# Editing a minibinder against alpha-actinin-3

The target is a calponin-homology (CH) domain of human alpha-actinin-3.

Target sequence: KQQRKTFTAWCNSHLRKAGTQIENIEEDFRNGLKLMLLLEVISGERLPRPDKGKMRFHKIANVNKALDFIASKGVKLVSIGAEEIVDGNLKMTLGMIWTIILRFA

Starting binder, the first template: HESPEERRERERELRILNAIFLARLQEFIDYVRAVAADKARTGRVTEAQEKRVEDLSIDVMEAWLDAEDVGKPAIPLDELVRIARKYLALL

Modelled complex:
């Protein structure tokens, strides 16, 4: 049973302000697009325009835009790289969301 | 519906998971305080220290989520965030 109820609800409380949501926290951040949108909503700032391509390196570029934004707010993620997020690593994805909650909640 | 026996098993598992969570939280707090003391002497936090703080923070989060999957974590998320932010602010 995959529950992550509180983290998913937290993400969706913000994403719904932008007219979207996630259904599966492990899968729905892999392409970087909802992650970038989440950060825009919670920060009130614009991120660089997403890469519209569908290849793995496009997804990595988009996640890196999000990670670079988080770093610009003073939070460098030393153990979590974009490839792990794109690959759907649950621990690393949850760790990233945890770091966002700590900085922006 | 959960049987009384299944509830008792779940409650036992929850107690174990919360004990693990609280231990991870204490380990995180202790290490952050140690890093803060080192920073007071040296003026900086090393990359290795930053990595371990991050790893320990993630371990706390993972243990908290493990408890949440079974029942009620020992500390609600809002309070956990407050505690984590309090100690991280020392760095």
């Amino acid at each position: 049973k995959q529950q992550r109820k509180t983290f998913t609800a937290w993400c969706n409380s913000h994403l719904r302000k932008a007219g979207t949501q996630i259904e599966n926290i492990e899968e729905d951040f892999r392409n970087g697009l909802k992650l970038m949108l989440l950060l825009e909503v919670i920060s009130g700032e614009r991120l660089p325009r997403p890469d519209k391509g569908k290849m793995r390196f496009h997804k990595i570029a988009n996640v890196n835009k999000a990670l670079d934004f988080i770093a610009s707010k003073g939070v460098k993620l030393v153990s979590i790289g974009a490839e792990e997020i794109v690959d759907g690593n649950l621990k690393m994805t949850l760790g990233m969301i945890w770091t966002i909650i700590l900085r922006f909640a | 519906h959960e049987s009384p026996e299944e509830r008792r098993e779940r409650e036992r598992e929850l107690r174990i998971l919360n004990a693990i969570f609280l231990a991870r939280l204490q380990e995180f707090i202790d290490y952050v305080r140690a890093v803060a003391a080192d920073k007071a002497r040296t003026g900086r936090v090393t990359e290795a220290q930053e990595k371990r703080v991050e790893d320990l923070s993630i371990d706390v989060m993972e243990a908290w989520l493990d408890a949440e999957d079974v029942g009620k974590p020992a500390i609600p998320l809002d309070e956990l965030v407050r505690i984590a932010r309090k100690y991280l602010a020392l760095l």

None of these binders has been made or tested; all structures and binding effects are predictions.

## Mutant 1

If the template acquires Leu77→Phe and Arg85→Gln, which way does binding move?

Result: Upward, by prediction, and this mutant becomes the template. On binder helix 3, Phe77 keeps leucine's contacts with target Thr6 and Phe7 and also reaches Trp98 and Ile101, plausibly filling a hydrophobic patch better. Gln85 loses arginine's packing against target Leu102 but hydrogen-bonds to the backbone of Ala105 as well as Leu102. Either edit could contribute.

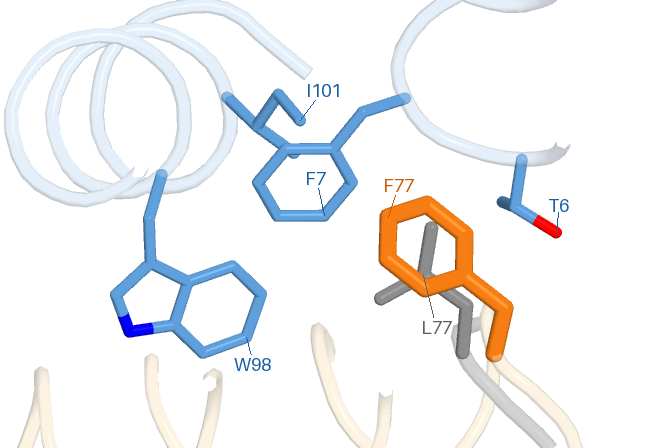
Leu77→Phe, with the old side chain gray, the new one orange, and target Thr6, Phe7, Trp98 and Ile101 blue. Only one of the repeated predictions is pictured each time, with dashes for its possible hydrogen bonds; the text follows the consensus of the predictions, so the two can differ.

## Mutant 2

Are Glu54→Gln and Gln85→Arg anything to worry about?

Result: No, predicted binding is about the same, so the template stays. On binder helix 2, Gln54 keeps hydrogen bonds to the backbone of target Val78 and Ser79, adds one to Lys76 and loses packing against Ser79. Arg85 regains packing against target Leu102.

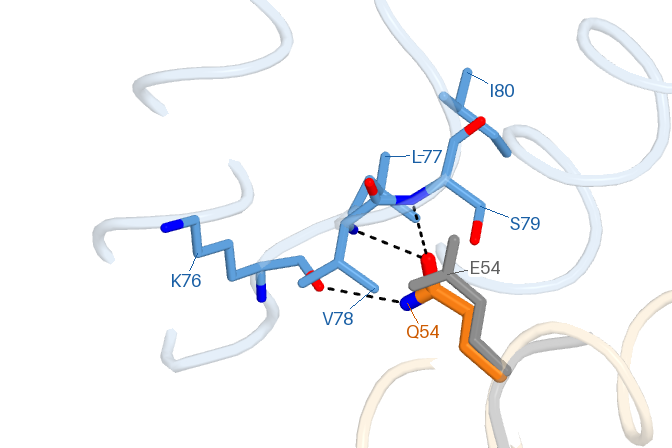
Glu54→Gln beside target residues Lys76 to Ile80.

## Mutant 3

Does Glu50→Arg make this a weaker binder?

Result: Not weaker, just equivalent in the prediction. Glu50 only grazes target Val78 and arginine finds no lasting contact, which may be why reversing the charge matters little.

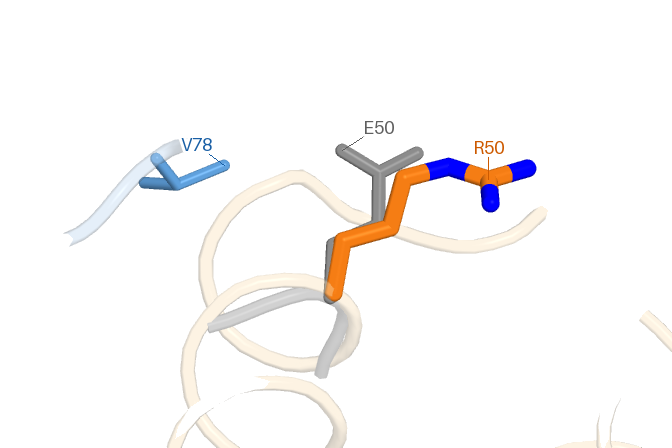
Glu50→Arg shown with target Val78.

## Mutant 4

Does the template gain or lose affinity with Val81→Ile and Gln85→Arg?

Result: Neither; computed affinity is conserved. Ile81 keeps valine's contact with target Trp98 and extends to Ile101, while Arg85 adds packing against target Leu102. Extra contact does not guarantee a better design.

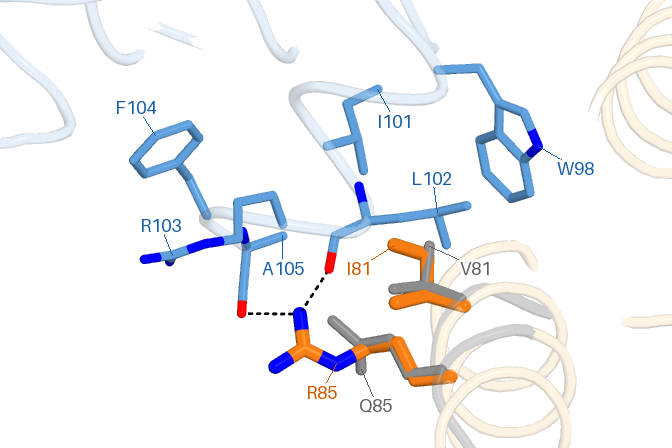
Val81→Ile and Gln85→Arg near target Trp98, Ile101, Leu102 and Ala105.

## Mutant 5

How is binding affected by Phe77→Gln and Gln85→Ile?

Result: Very negatively, by prediction. The binder cannot be placed reliably, so its new contacts are unknown. Polar glutamine probably suits Phe77's hydrophobic site poorly, and isoleucine's side chain cannot replace Gln85's hydrogen bonds, but the two effects cannot be separated.

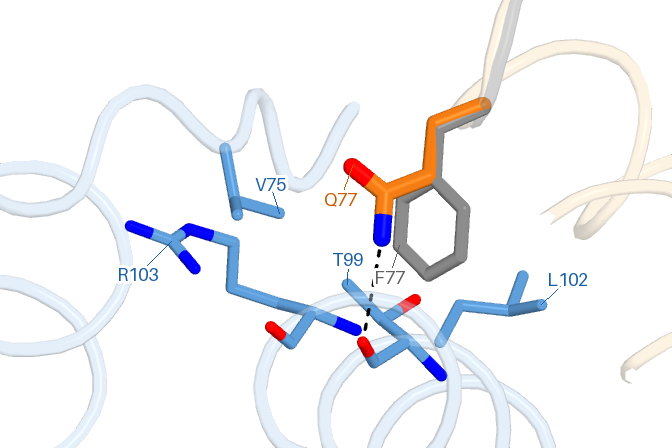
Phe77→Gln, with the old binder overlaid on the new pose, and target Val75, Thr99, Leu102 and Arg103.

## Mutant 6

If the template takes on Gln85→Phe, where does binding go?

Result: Downward, the prediction says. Glutamine's hydrogen bonds to the backbone of target Leu102 and Ala105 disappear, and the ring hardly reaches Leu102. Binder Ala84 also loses contact with that leucine. This end of the target helix seems to prefer a hydrogen-bond donor.

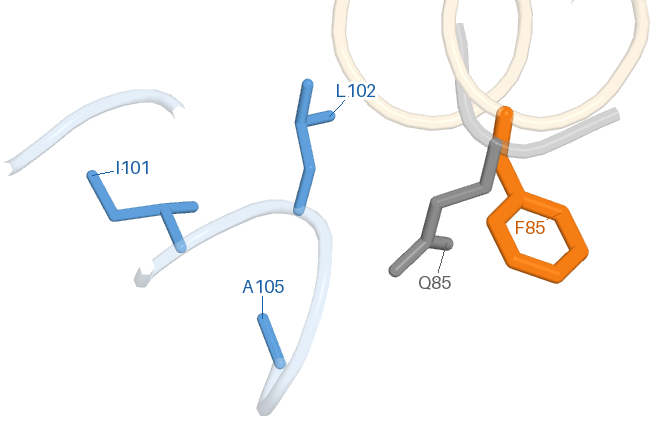
Gln85→Phe near target Ile101, Leu102 and Ala105.

## Mutant 7

Should Met61→Pro be a concern?

Result: No, it is predicted to enhance binding slightly, and it joins the template. On binder helix 2, Pro61 keeps methionine's contacts with target Phe7 and Trp98 but loses Leu94. Binder Glu54 gains a hydrogen bond to the backbone of target Ile80, and binder Ile58 reaches target Met92. Proline usually strains a helix, but a shorter side chain may let this one settle closer.

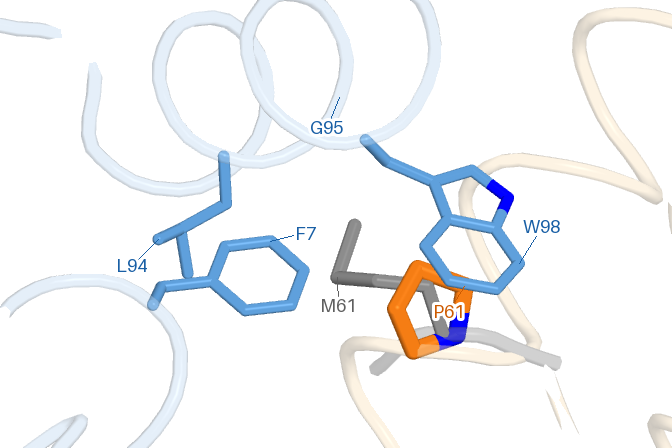
Met61→Pro among target Phe7, Leu94, Gly95 and Trp98.

## Mutant 8

Is the binder any weaker with Lys51→Glu and Asp69→Glu?

Result: No, it is modelled as equivalent. Position 51 rests against target Val78 with either charge. Glu69 keeps aspartate's salt bridge to target Arg4 and adds contact with Gln3, so either acid appears to serve.

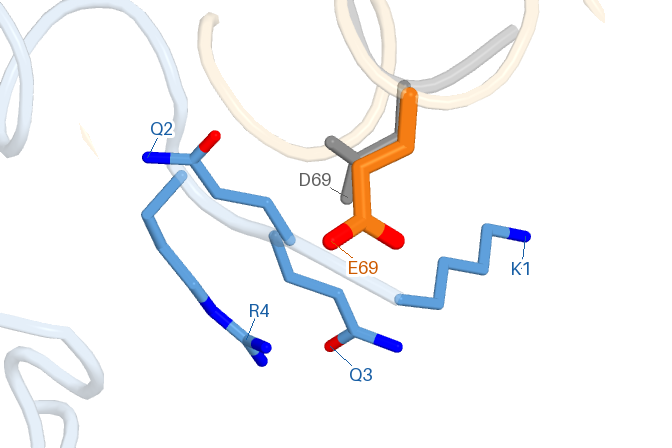
Asp69→Glu beside target Lys1, Gln2, Gln3 and Arg4.

## Mutant 9

Is affinity gained or lost with Glu54→Gln and Phe77→Leu?

Result: The mutant loses predicted affinity. Binder Leu77 still touches target Thr6 and Phe7 but no longer Trp98 or Ile101. Gln54 trades a hydrogen bond to the target backbone at Ile80 for one at Lys76. Since Gln54 is tolerated in mutant 2, the missing ring is the likelier cause.

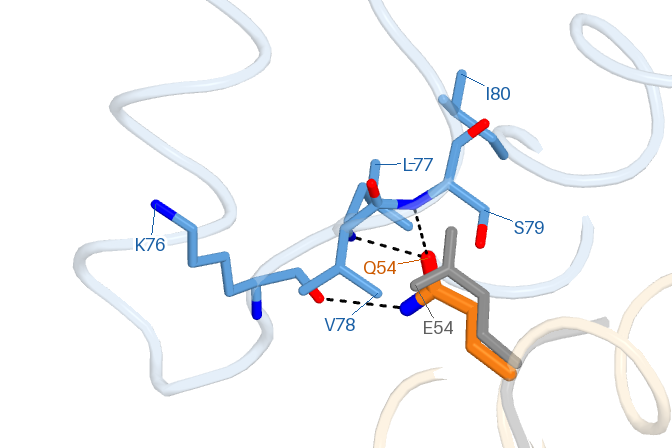
Glu54→Gln along target residues Lys76 to Ile80.

## Mutant 10

How do Glu50→Asp and Pro61→Ala affect binding?

Result: Positively, though the predicted gain is slight, and both enter the template. Asp50 forms a salt bridge with target Lys76, where glutamate has no stable partner. Ala61 keeps proline's contacts with target Phe7 and Trp98 and is generally better suited to a helix. The gain could come from either edit.

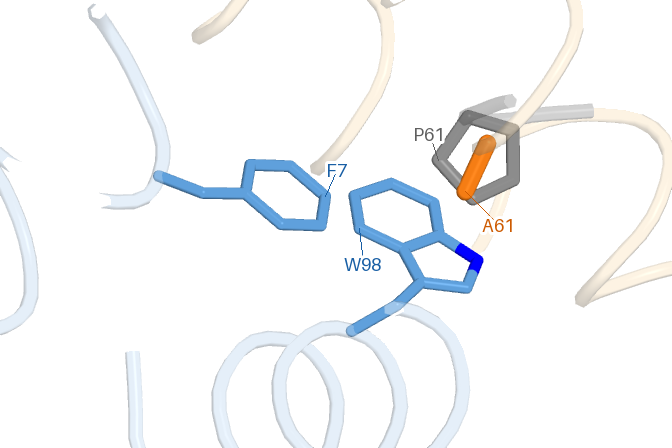
Pro61→Ala with target Phe7 and Trp98.

## Mutant 11

Supposing the template acquires Ser57→Asn and Gln85→Arg, which way does binding move?

Result: Probably nowhere; the prediction stays flat. Asn57 hydrogen-bonds to target Trp98 as serine does, although the bond from its backbone is lost. Arg85 matches glutamine's contacts with target Leu102 and Ala105.

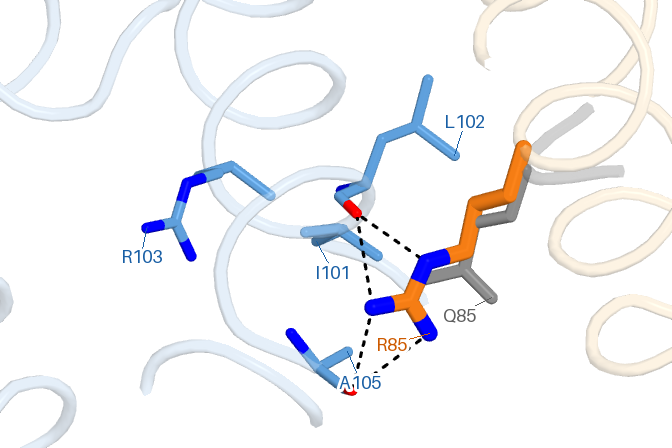
Gln85→Arg near target Ile101, Leu102, Arg103 and Ala105.

## Mutant 12

Is there reason to worry about Gln85→Arg alone?

Result: No, it seems to leave predicted binding alone. Arginine loses the hydrogen bond to target Ala105 but still packs against Leu102 and bonds to its backbone. Either donor appears adequate, which points to Phe77 as the likely source of mutant 1's gain.

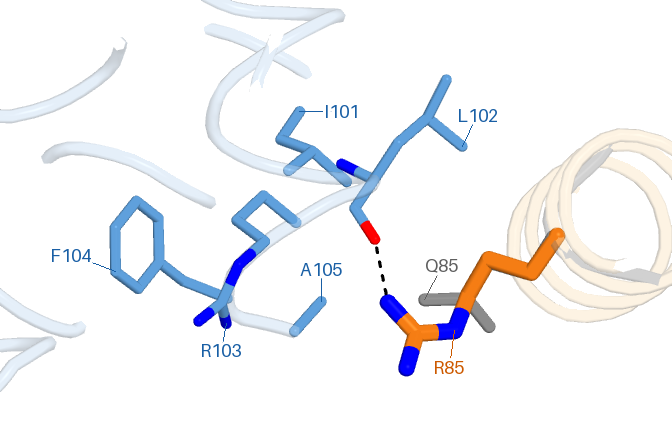
Gln85→Arg beside target residues Ile101 to Ala105.

## Mutant 13

Do Ile20→Glu and Ser57→Asn give a weaker binder?

Result: Not weaker, just comparable by prediction. Position 20, on binder helix 1, makes no persistent target contact before or after. Asn57 here preserves both of serine's hydrogen bonds to target Trp98.

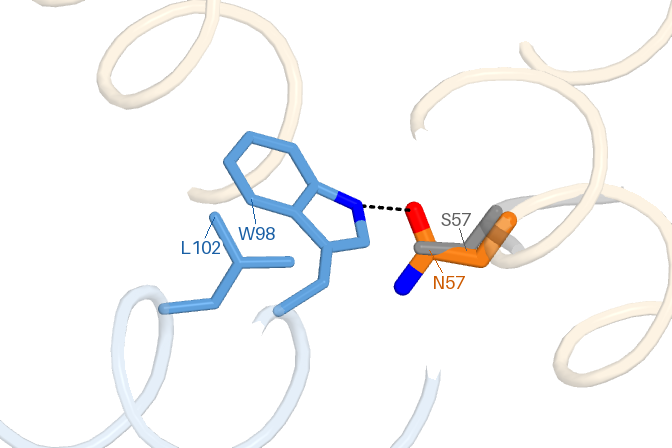
Ser57→Asn with target Trp98 and Leu102.

## Mutant 14

Does the Ala61→Lys mutant gain or lose affinity?

Result: It loses a great deal of predicted affinity. Lysine keeps alanine's contacts with target Phe7 and Trp98, adds Leu94 and hydrogen-bonds to the backbone of Lys91. However, binder Glu54 and Ile58 both lose their hold on target Ile80. The likely cost is burying a long, charged side chain among hydrophobic residues.

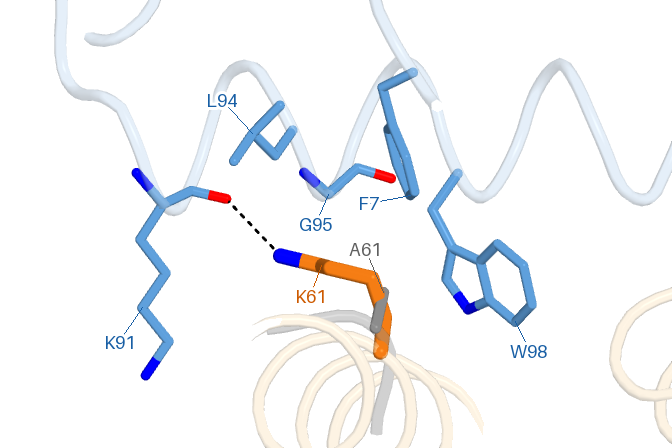
Ala61→Lys among target Phe7, Lys91, Leu94, Gly95 and Trp98.

## Mutant 15

How does binding respond to Asp50→Trp and Asp66→Trp?

Result: Negatively, as modelled. Trp50 still lies against target Lys76 but cannot form aspartate's salt bridge. Trp66 gives up a salt bridge to target Arg4 and only brushes Gln3. Bulk seems a poor substitute for charge pairing, though neither edit is tried alone.

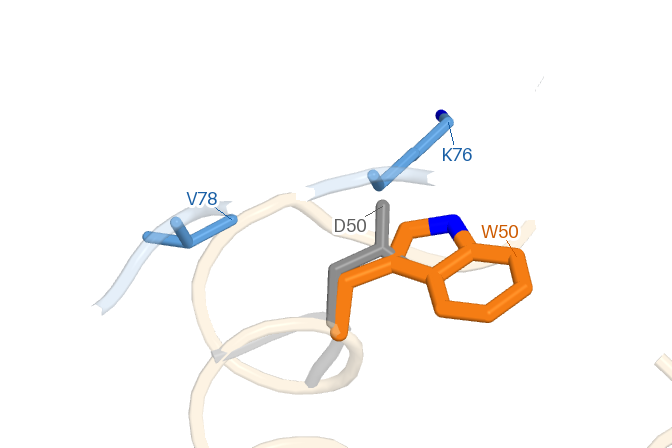
Asp50→Trp near target Lys76 and Val78.

## Mutant 16

If Glu54→Phe enters the template, in which direction does binding move?

Result: Slightly downward, by prediction, so the edit is not kept. The ring packs against target Leu77, Ser79, Ile80 and Thr99, but glutamate's hydrogen bonds to the target backbone at Val78, Ser79 and Ile80 are gone. The new packing apparently offsets only part of that loss.

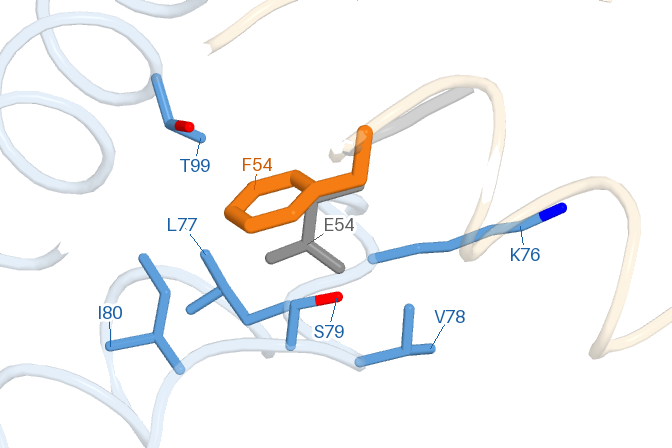
Glu54→Phe with target residues Lys76 to Ile80 and Thr99.

## What does this target want from a binder?

The best design is mutant 10, predicted to bind far better than the start. It carries Glu50→Asp, Met61→Ala, Leu77→Phe and Arg85→Gln.

Final sequence: HESPEERRERERELRILNAIFLARLQEFIDYVRAVAADKARTGRVTEAQDKRVEDLSIDVAEAWLDAEDVGKPAIPFDELVRIAQKYLALL

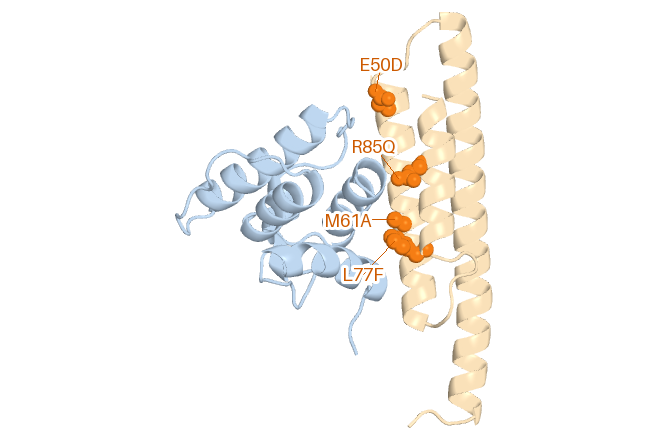
The final complex, with the target pale blue, the binder pale orange and side chains that differ from the start as orange spheres.

The predictions favor covering the target's hydrophobic surface around Phe7, Trp98 and Ile101 with binder helices 2 and 3, using an aromatic ring at position 77 and a small, uncharged residue at 61. Binder Ile58, Leu65 and Leu80 add packing, though none is varied here.

Around this core, they favor polar side chains. Binder Glu or Gln at 54 and Gln or Arg at 85 hydrogen-bond to the target backbone, and Ser or Asn at 57 bonds to target Trp98. Binder acids pair with basic target residues: 50 with Lys76, 59 and 62 with Lys91, and 66 and 69 with Arg4.

They disfavor lysine at binder position 61, mutants that give up Phe77, and aromatic rings that displace hydrogen bonds or salt bridges at 54, at 85, or at 50 and 66 together.